# Point mutations in a minibinder against YceD

The target is YceD, the large ribosomal RNA subunit accumulation protein of Gammaproteobacteria. The sequence used may represent a single domain.

Target sequence: MNQTLPVHLNFAQKAKIGFEIQGKLPIKQLKRLSESLLSNDGDLTVELKFDRIGPVPFIVGHITAQLELKCQRCMQSMAHPVDLHFKLGMVQKEEQIEKLPEDMEPYLIETDNNHLPDMLEEELLLALPLVAMHEFDCSDYLQKQVLEQQDEVEKPEEKENPFSVLKDLL

Starting binder, 66 residues: GPPTRQEYYYLFDEVMNEFYEIGDEDNAGRVMRIVNRLEDLSPEEIARLYEEAKQRLAAAKAAAAQ

Backbone model:
Amino acid sequence: MNQTLPVHLNFAQKAKIGFEIQGKLPIKQLKRLSESLLSNDGDLTVELKFDRIGPVPFIVGHITAQLELKCQRCMQSMAHPVDLHFKLGMVQKEEQIEKLPEDMEPYLIETDNNHLPDMLEEELLLALPLVAMHEFDCSDYLQKQVLEQQDEVEKPEEKENPFSVLKDLL
Amino acid sequence: GPPTRQEYYYLFDEVMNEFYEIGDEDNAGRVMRIVNRLEDLSPEEIARLYEEAKQRLAAAKAAAAQ
Repeated sequence: MNQTLPVHLNFAQKAKIGFEIQGKLPIKQLKRLSESLLSNDGDLTVELKFDRIGPVPFIVGHITAQLELKCQRCMQSMAHPVDLHFKLGMVQKEEQIEKLPEDMEPYLIETDNNHLPDMLEEELLLALPLVAMHEFDCSDYLQKQVLEQQDEVEKPEEKENPFSVLKDLL
Repeated sequence: GPPTRQEYYYLFDEVMNEFYEIGDEDNAGRVMRIVNRLEDLSPEEIARLYEEAKQRLAAAKAAAAQ
């Protein structure tokens, strides 16, 4: 059981031995990701399995997190849950990409000193929505309703109505 | 009891990362090379190399603190 994610690893060597790790990574350590967030508080929860299929080394990963993004519709904070699964096939040269199984995303390894947080950050950056928006209609609708209700208290519906429809249908 | 070969992978990785944290990339690289060939080493060689790596790390930490 390992609660601390290592920063430097040899990914291919770990795939050779079937290395598994679970742990947390503070979002503050992910500088590029943090620039896309309203807050860098919190942690990623990460599960990784390094393995091989035939001559192909690969990584299966699962990241969960709660990210704080800026909604591009209403400009307010929004909680963005992440539940990301990925499978990376390791290649040393770009011409090897076409030989990967189709379910693997290529990951270029140029050295035996691989940086685990950088890999995780890249997967998260790829998974972020291009335009972050709440799943509900969060335009200024509620603010308009609050302002209209304030006006309406000041002036009870003068076209009604009650009259009209205030017709007391109770 | 003594560490298993699998436990030594974790132990060497830990030493290597501590060398990186203090900026000692030469010693980190030496440890990485041990990790790369750990499957080919006898248990006695592994234990000796690990104790040597820990001694180098302690010396490097002492030098970095000065």

The site lies mostly near the target's N-terminus. It comprises a loop from Q3 to N10, helical residues including Q13, K14 and I17, the loop residue F19 and a strand from E20 to Q22, together with D112 and N113 from another loop. The binder faces it with helices 1 and 2. All structures, and every verdict on whether a mutation strengthens, weakens or maintains binding, are computed rather than measured. Each step mutates the running best, initially the starting binder, and only improvements are carried forward.

Step 1. Predicted binding strength for the M16L variant is lower than for the running best. Binder M16, in helix 1, rests against target H8, whereas the leucine variant cannot be placed reliably on the target. Leucine's branched end may fit the histidine ring less well than flexible methionine does.

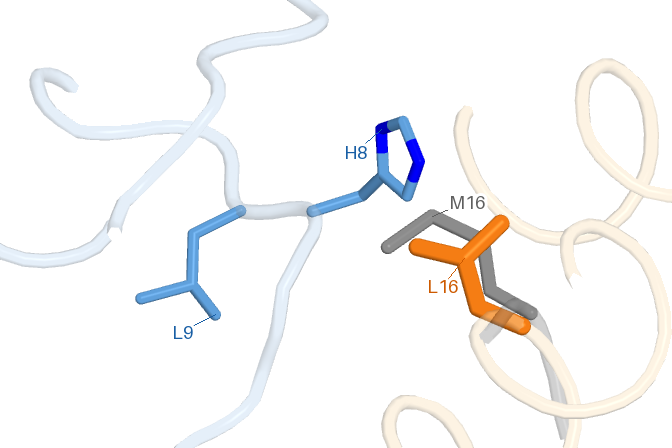
M16L is overlaid on the earlier pose near target H8 and L9, with the old side chain gray, the new one orange and target residues blue. Here and below, any dashes link polar atoms that lie close in one sampled model; the text follows the consensus of the predictions, so the two can differ.

Step 2. For M16I, modelled binding shows no clear movement in either direction, and the starting binder stays. Isoleucine gives up the contact with target H8 and finds no lasting replacement. That contact therefore seems dispensable here, and the contacts do not explain why isoleucine is tolerated when leucine is not.

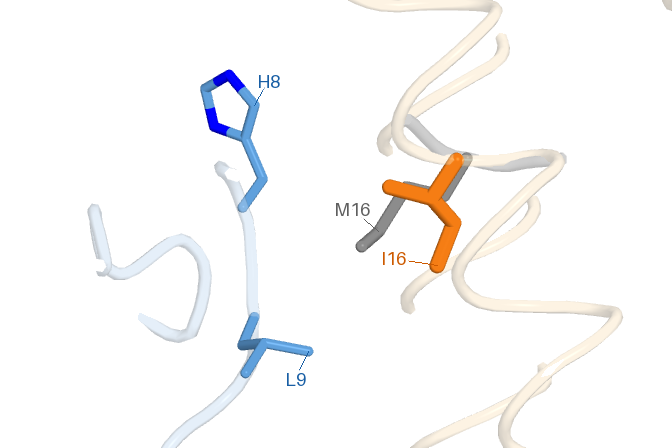
M16I is shown beside target H8 and L9.

Step 3. Carrying N36Q, the binder is expected to attach less firmly. Its N36, in helix 2, hydrogen-bonds to target N10 and D112, while the variant has no dependable binding mode. Glutamine keeps the amide but adds a methylene, which may carry the group beyond its best position.

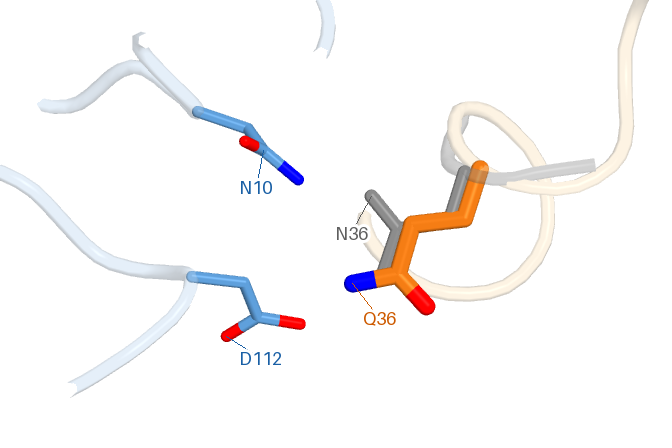
N36Q is laid onto the earlier pose, with target N10 and D112.

Step 4. The Y20S variant has a lower computed binding strength than the running best. In helix 1, binder Y20 lies against target H8 and N113 and hydrogen-bonds to the latter. With serine the docking becomes uncertain, probably because so short a side chain replaces neither the ring's surface nor the reach of its hydroxyl.

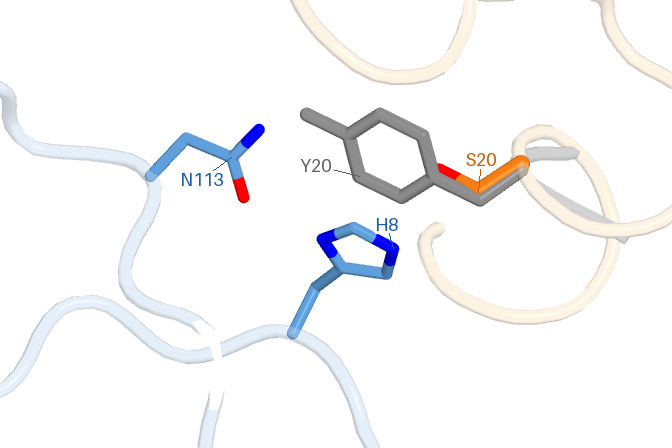
Y20S is superimposed on the earlier pose beside target H8 and N113.

Step 5. With M32F, the predicted direction of binding is downward. Binder M32, in helix 2, fits against target N10, D112 and N113, and no well-defined complex emerges after the change. In this arrangement, a rigid aromatic ring may suit those polar neighbors less well than a pliable chain.

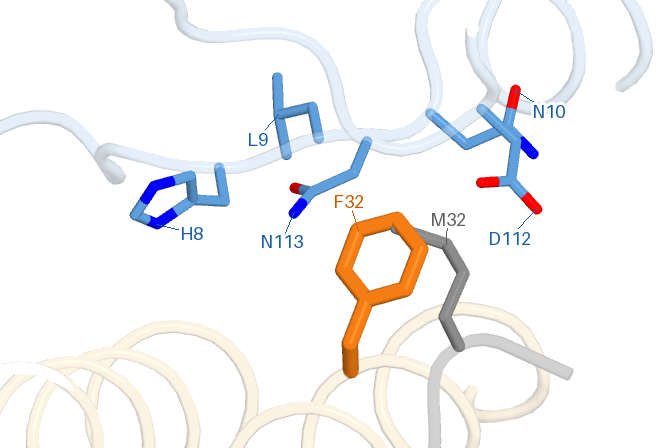
M32F appears with target H8, L9, N10, D112 and N113.

Step 6. A binder bearing D13T is predicted to hold the target less firmly. Its D13, in helix 1, touches target L9 and forms a salt bridge with target K14. The variant's placement is unresolved, plausibly because threonine removes the charge while offering little nonpolar surface in return.

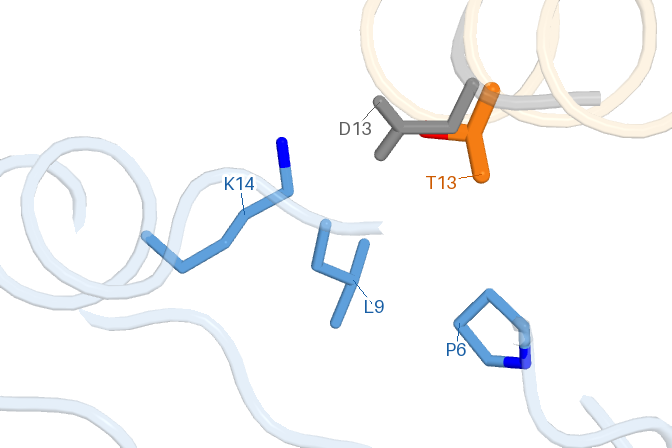
D13T is overlaid on the earlier pose near target P6, L9 and K14.

Step 7. Modelled binding for the N17F variant is weaker than for the running best. Binder N17, in helix 1, hydrogen-bonds to the backbone of target V7 and H8 and also leans on H8. Phenylalanine cannot make these bonds, which may be why the variant finds no convincing position on the target.

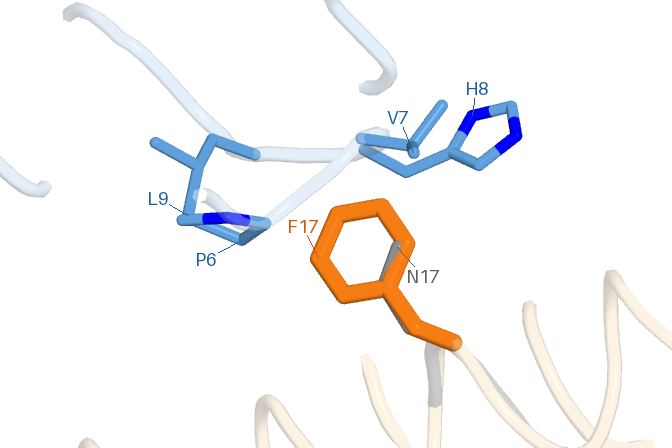
N17F is laid onto the earlier pose beside target P6, V7, H8 and L9.

Step 8. V35T moves predicted binding sharply upward and gives the new running best. Binder V35, in helix 2, only rests against target Q13, whereas the similarly shaped threonine hydrogen-bonds to it. Binder N36 also gains a hydrogen bond to Q13, and binder Y9 gains contact with target F19. A hydroxyl probably suits the glutamine amide better than a methyl does, although the accompanying contacts may contribute.

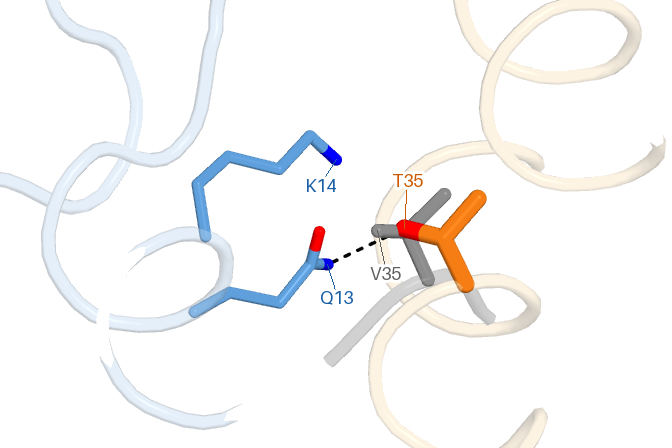
V35T is shown with target Q13 and K14.

Step 9. Carrying Y9V, the binder is expected to attach far less firmly than the V35T design. Valine at this helix 1 position touches target I17 and F19, as tyrosine does. However, binder T35 and N36 lose their side-chain hydrogen bonds to target Q13, with a T35 backbone bond appearing instead. The larger ring may help hold the binder where those side chains can engage.

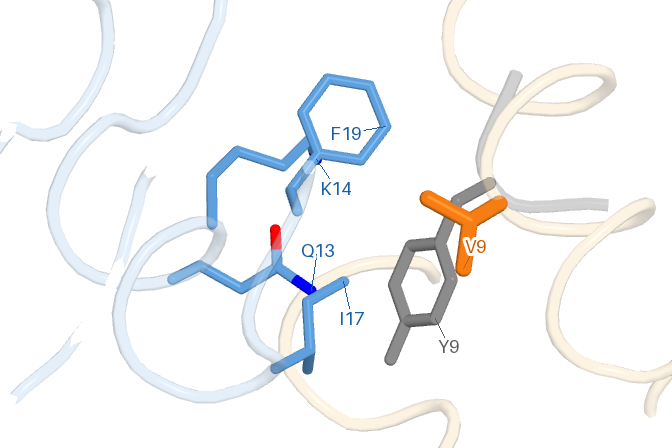
Y9V appears beside target Q13, K14, I17 and F19.

Step 10. Computed binding strength for M32F, now combined with V35T, is far lower than for the running best. Methionine here contacts target D112 and N113, and the phenylalanine variant cannot be docked with confidence. As in step 5, the ring seems poorly matched to polar surroundings.

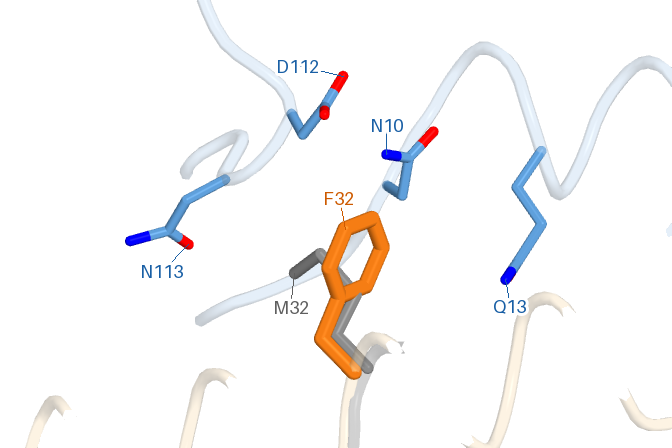
M32F is shown with target N10, Q13, D112 and N113.

Step 11. Y10Q produces no appreciable shift in predicted binding and is not retained. Binder Y10, in helix 1, lies against target F19 and hydrogen-bonds to the backbone of target E20. Glutamine merely grazes target Q3, and binder Y9 also loses contact with F19. These interactions apparently add little in this design.

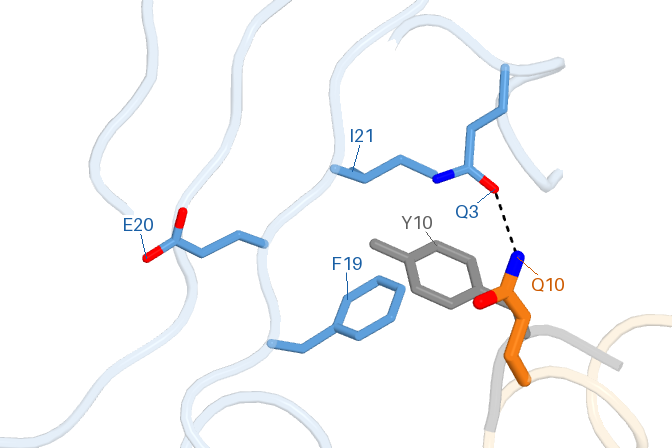
Y10Q appears with target Q3, F19, E20 and I21.

Step 12. With N17F added to V35T, the binder is predicted to attach much less firmly. Asparagine again bonds to the backbone of target V7 and H8, and its replacement again leaves the complex poorly defined. Both attempts suggest that this stretch of backbone needs a polar partner.

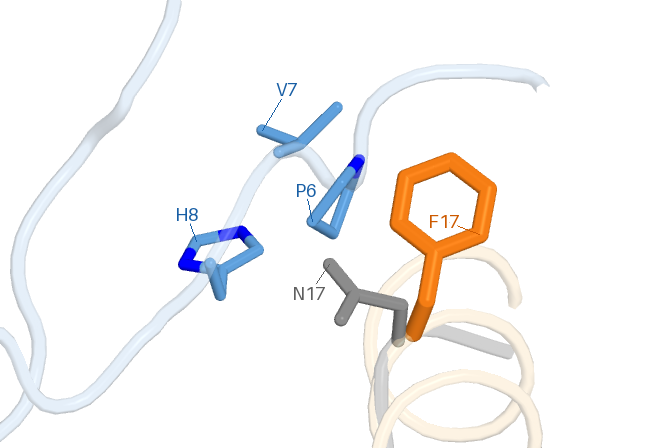
N17F is superimposed on the earlier pose near target P6, V7 and H8.

Step 13. Binding strength for N36Q on the V35T background is modelled as far below that of the running best. Binder N36 hydrogen-bonds to target N10 and Q13, while glutamine bonds to target D112 instead, and binder T35 loses its bond to Q13. The longer side chain appears to disrupt the network formed in step 8.

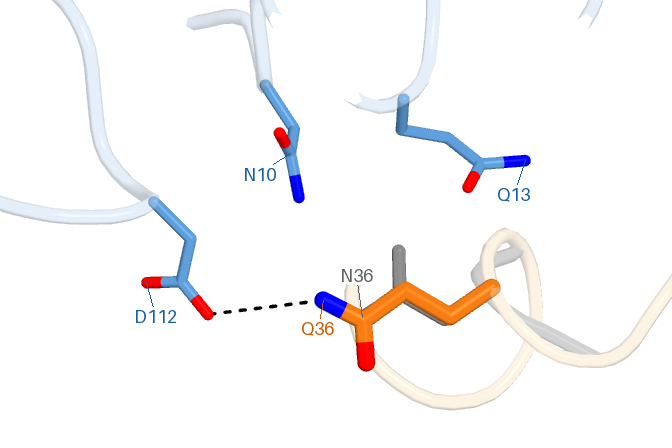
N36Q is shown beside target N10, Q13 and D112.

Step 14. For D13F, the predicted direction is upward, and the mutation joins V35T in the running best. The salt bridge to target K14 disappears, but phenylalanine keeps contact with target L9 and adds P6, F19 and I21. Covering this hydrophobic patch probably repays the lost charge, as the small threonine of step 6 could not. Neighboring contacts also rearrange. Binder Q6 gains a hydrogen bond to the backbone of target E20, and binder Y9 leaves target I17. Binder Y10 exchanges target F19 and E20 for contact with Q3 and a bond to the backbone of Q22.

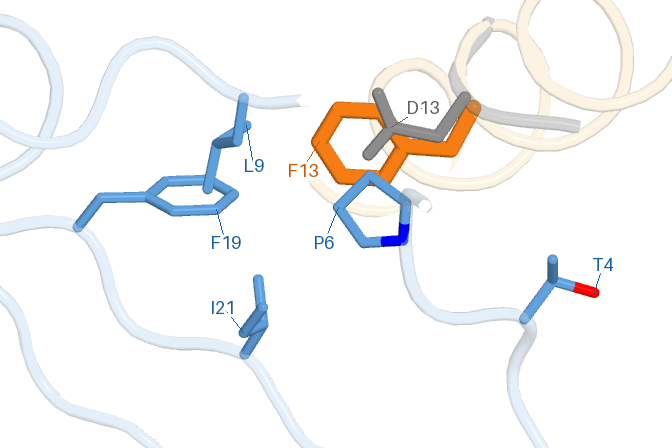
D13F is shown with the old binder laid onto the new pose, near target T4, P6, L9, F19 and I21.

Step 15. Carrying M32F alongside D13F and V35T, the binder is expected to attach more firmly, and this variant becomes the running best. Before the change, binder M32 contacts target H8, L9 and N113, and no longer D112. Phenylalanine keeps these partners and adds target N10, while binder N36 loses its packing against target Q13. The contrast with steps 5 and 10 suggests that D13F brings position 32 into surroundings, a histidine and a leucine, that better accommodate a ring.

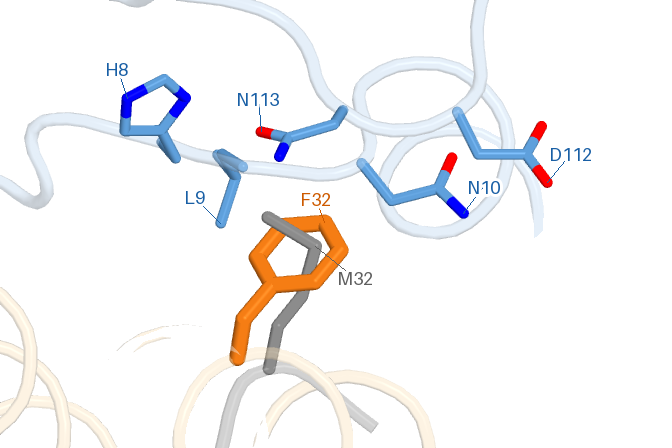
M32F appears beside target H8, L9, N10, D112 and N113.

Step 16. Predicted binding strength for the F13M variant is far lower than for the running best. Binder F13 sits against target P6, L9 and F19, whereas the methionine variant has no reliable bound position. Hydrophobicity alone seems insufficient, and the patch may need the breadth and rigidity of a ring.

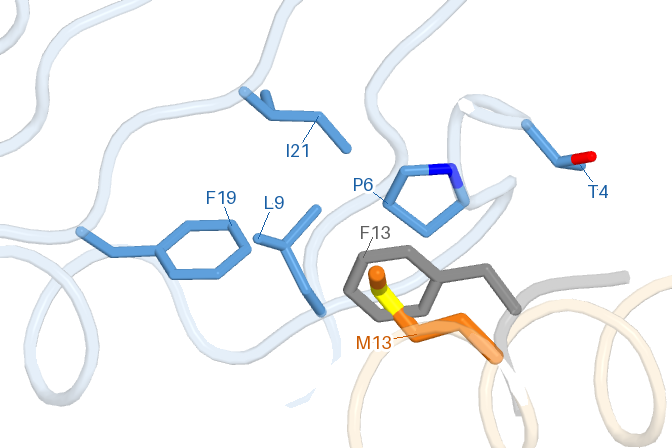
F13M is shown with target T4, P6, L9, F19 and I21.

The best design overall is that of step 15, with D13F, M32F and V35T. Its predicted binding is far stronger than that of the starting binder, and its interface is modelled with confidence.

Final sequence: GPPTRQEYYYLFFEVMNEFYEIGDEDNAGRVFRITNRLEDLSPEEIARLYEEAKQRLAAAKAAAAQ

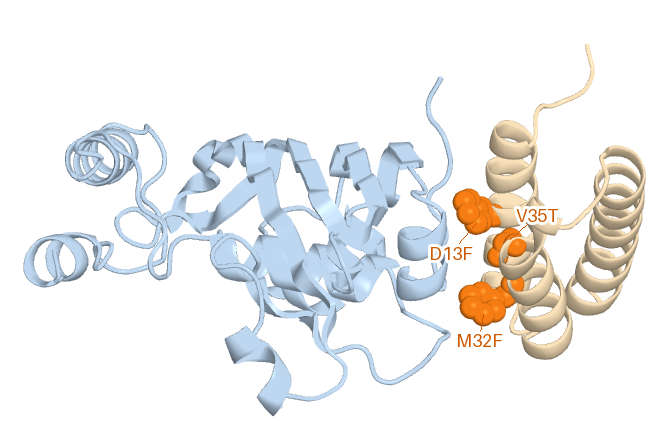
The whole final complex has the target in pale blue and the binder in pale orange, with side chains that differ from the start as orange spheres.

The predictions favor a binder that combines aromatic packing with hydrogen bonds to the target's backbone. In helix 1, they favor phenylalanine at position 13 to cover target P6, L9 and F19, and asparagine at 17, which in the final model bonds to the backbone of target L5 and V7. Tyrosines at binder positions 9 and 20, against target F19 and H8 respectively, are preferred to the smaller residues tried. In the designs where they are tested, binder position 16 accepts methionine or isoleucine, and position 10 accepts tyrosine or glutamine.

In helix 2, the predictions favor a small polar threonine at 35, which first bonds to target Q13 and in the final model bonds through its backbone to target K14. Asparagine is preferred to glutamine at 36, although both comparisons precede D13F and this residue is not among the final contacts. Phenylalanine at 32 is favored only once binder F13 is present, so a rejected mutation can merit another test after the interface shifts. The changes they disfavor are shrinking the tyrosines at 9 and 20, removing the hydrogen-bonding amide at 17, placing leucine at 16, and using threonine or methionine at 13.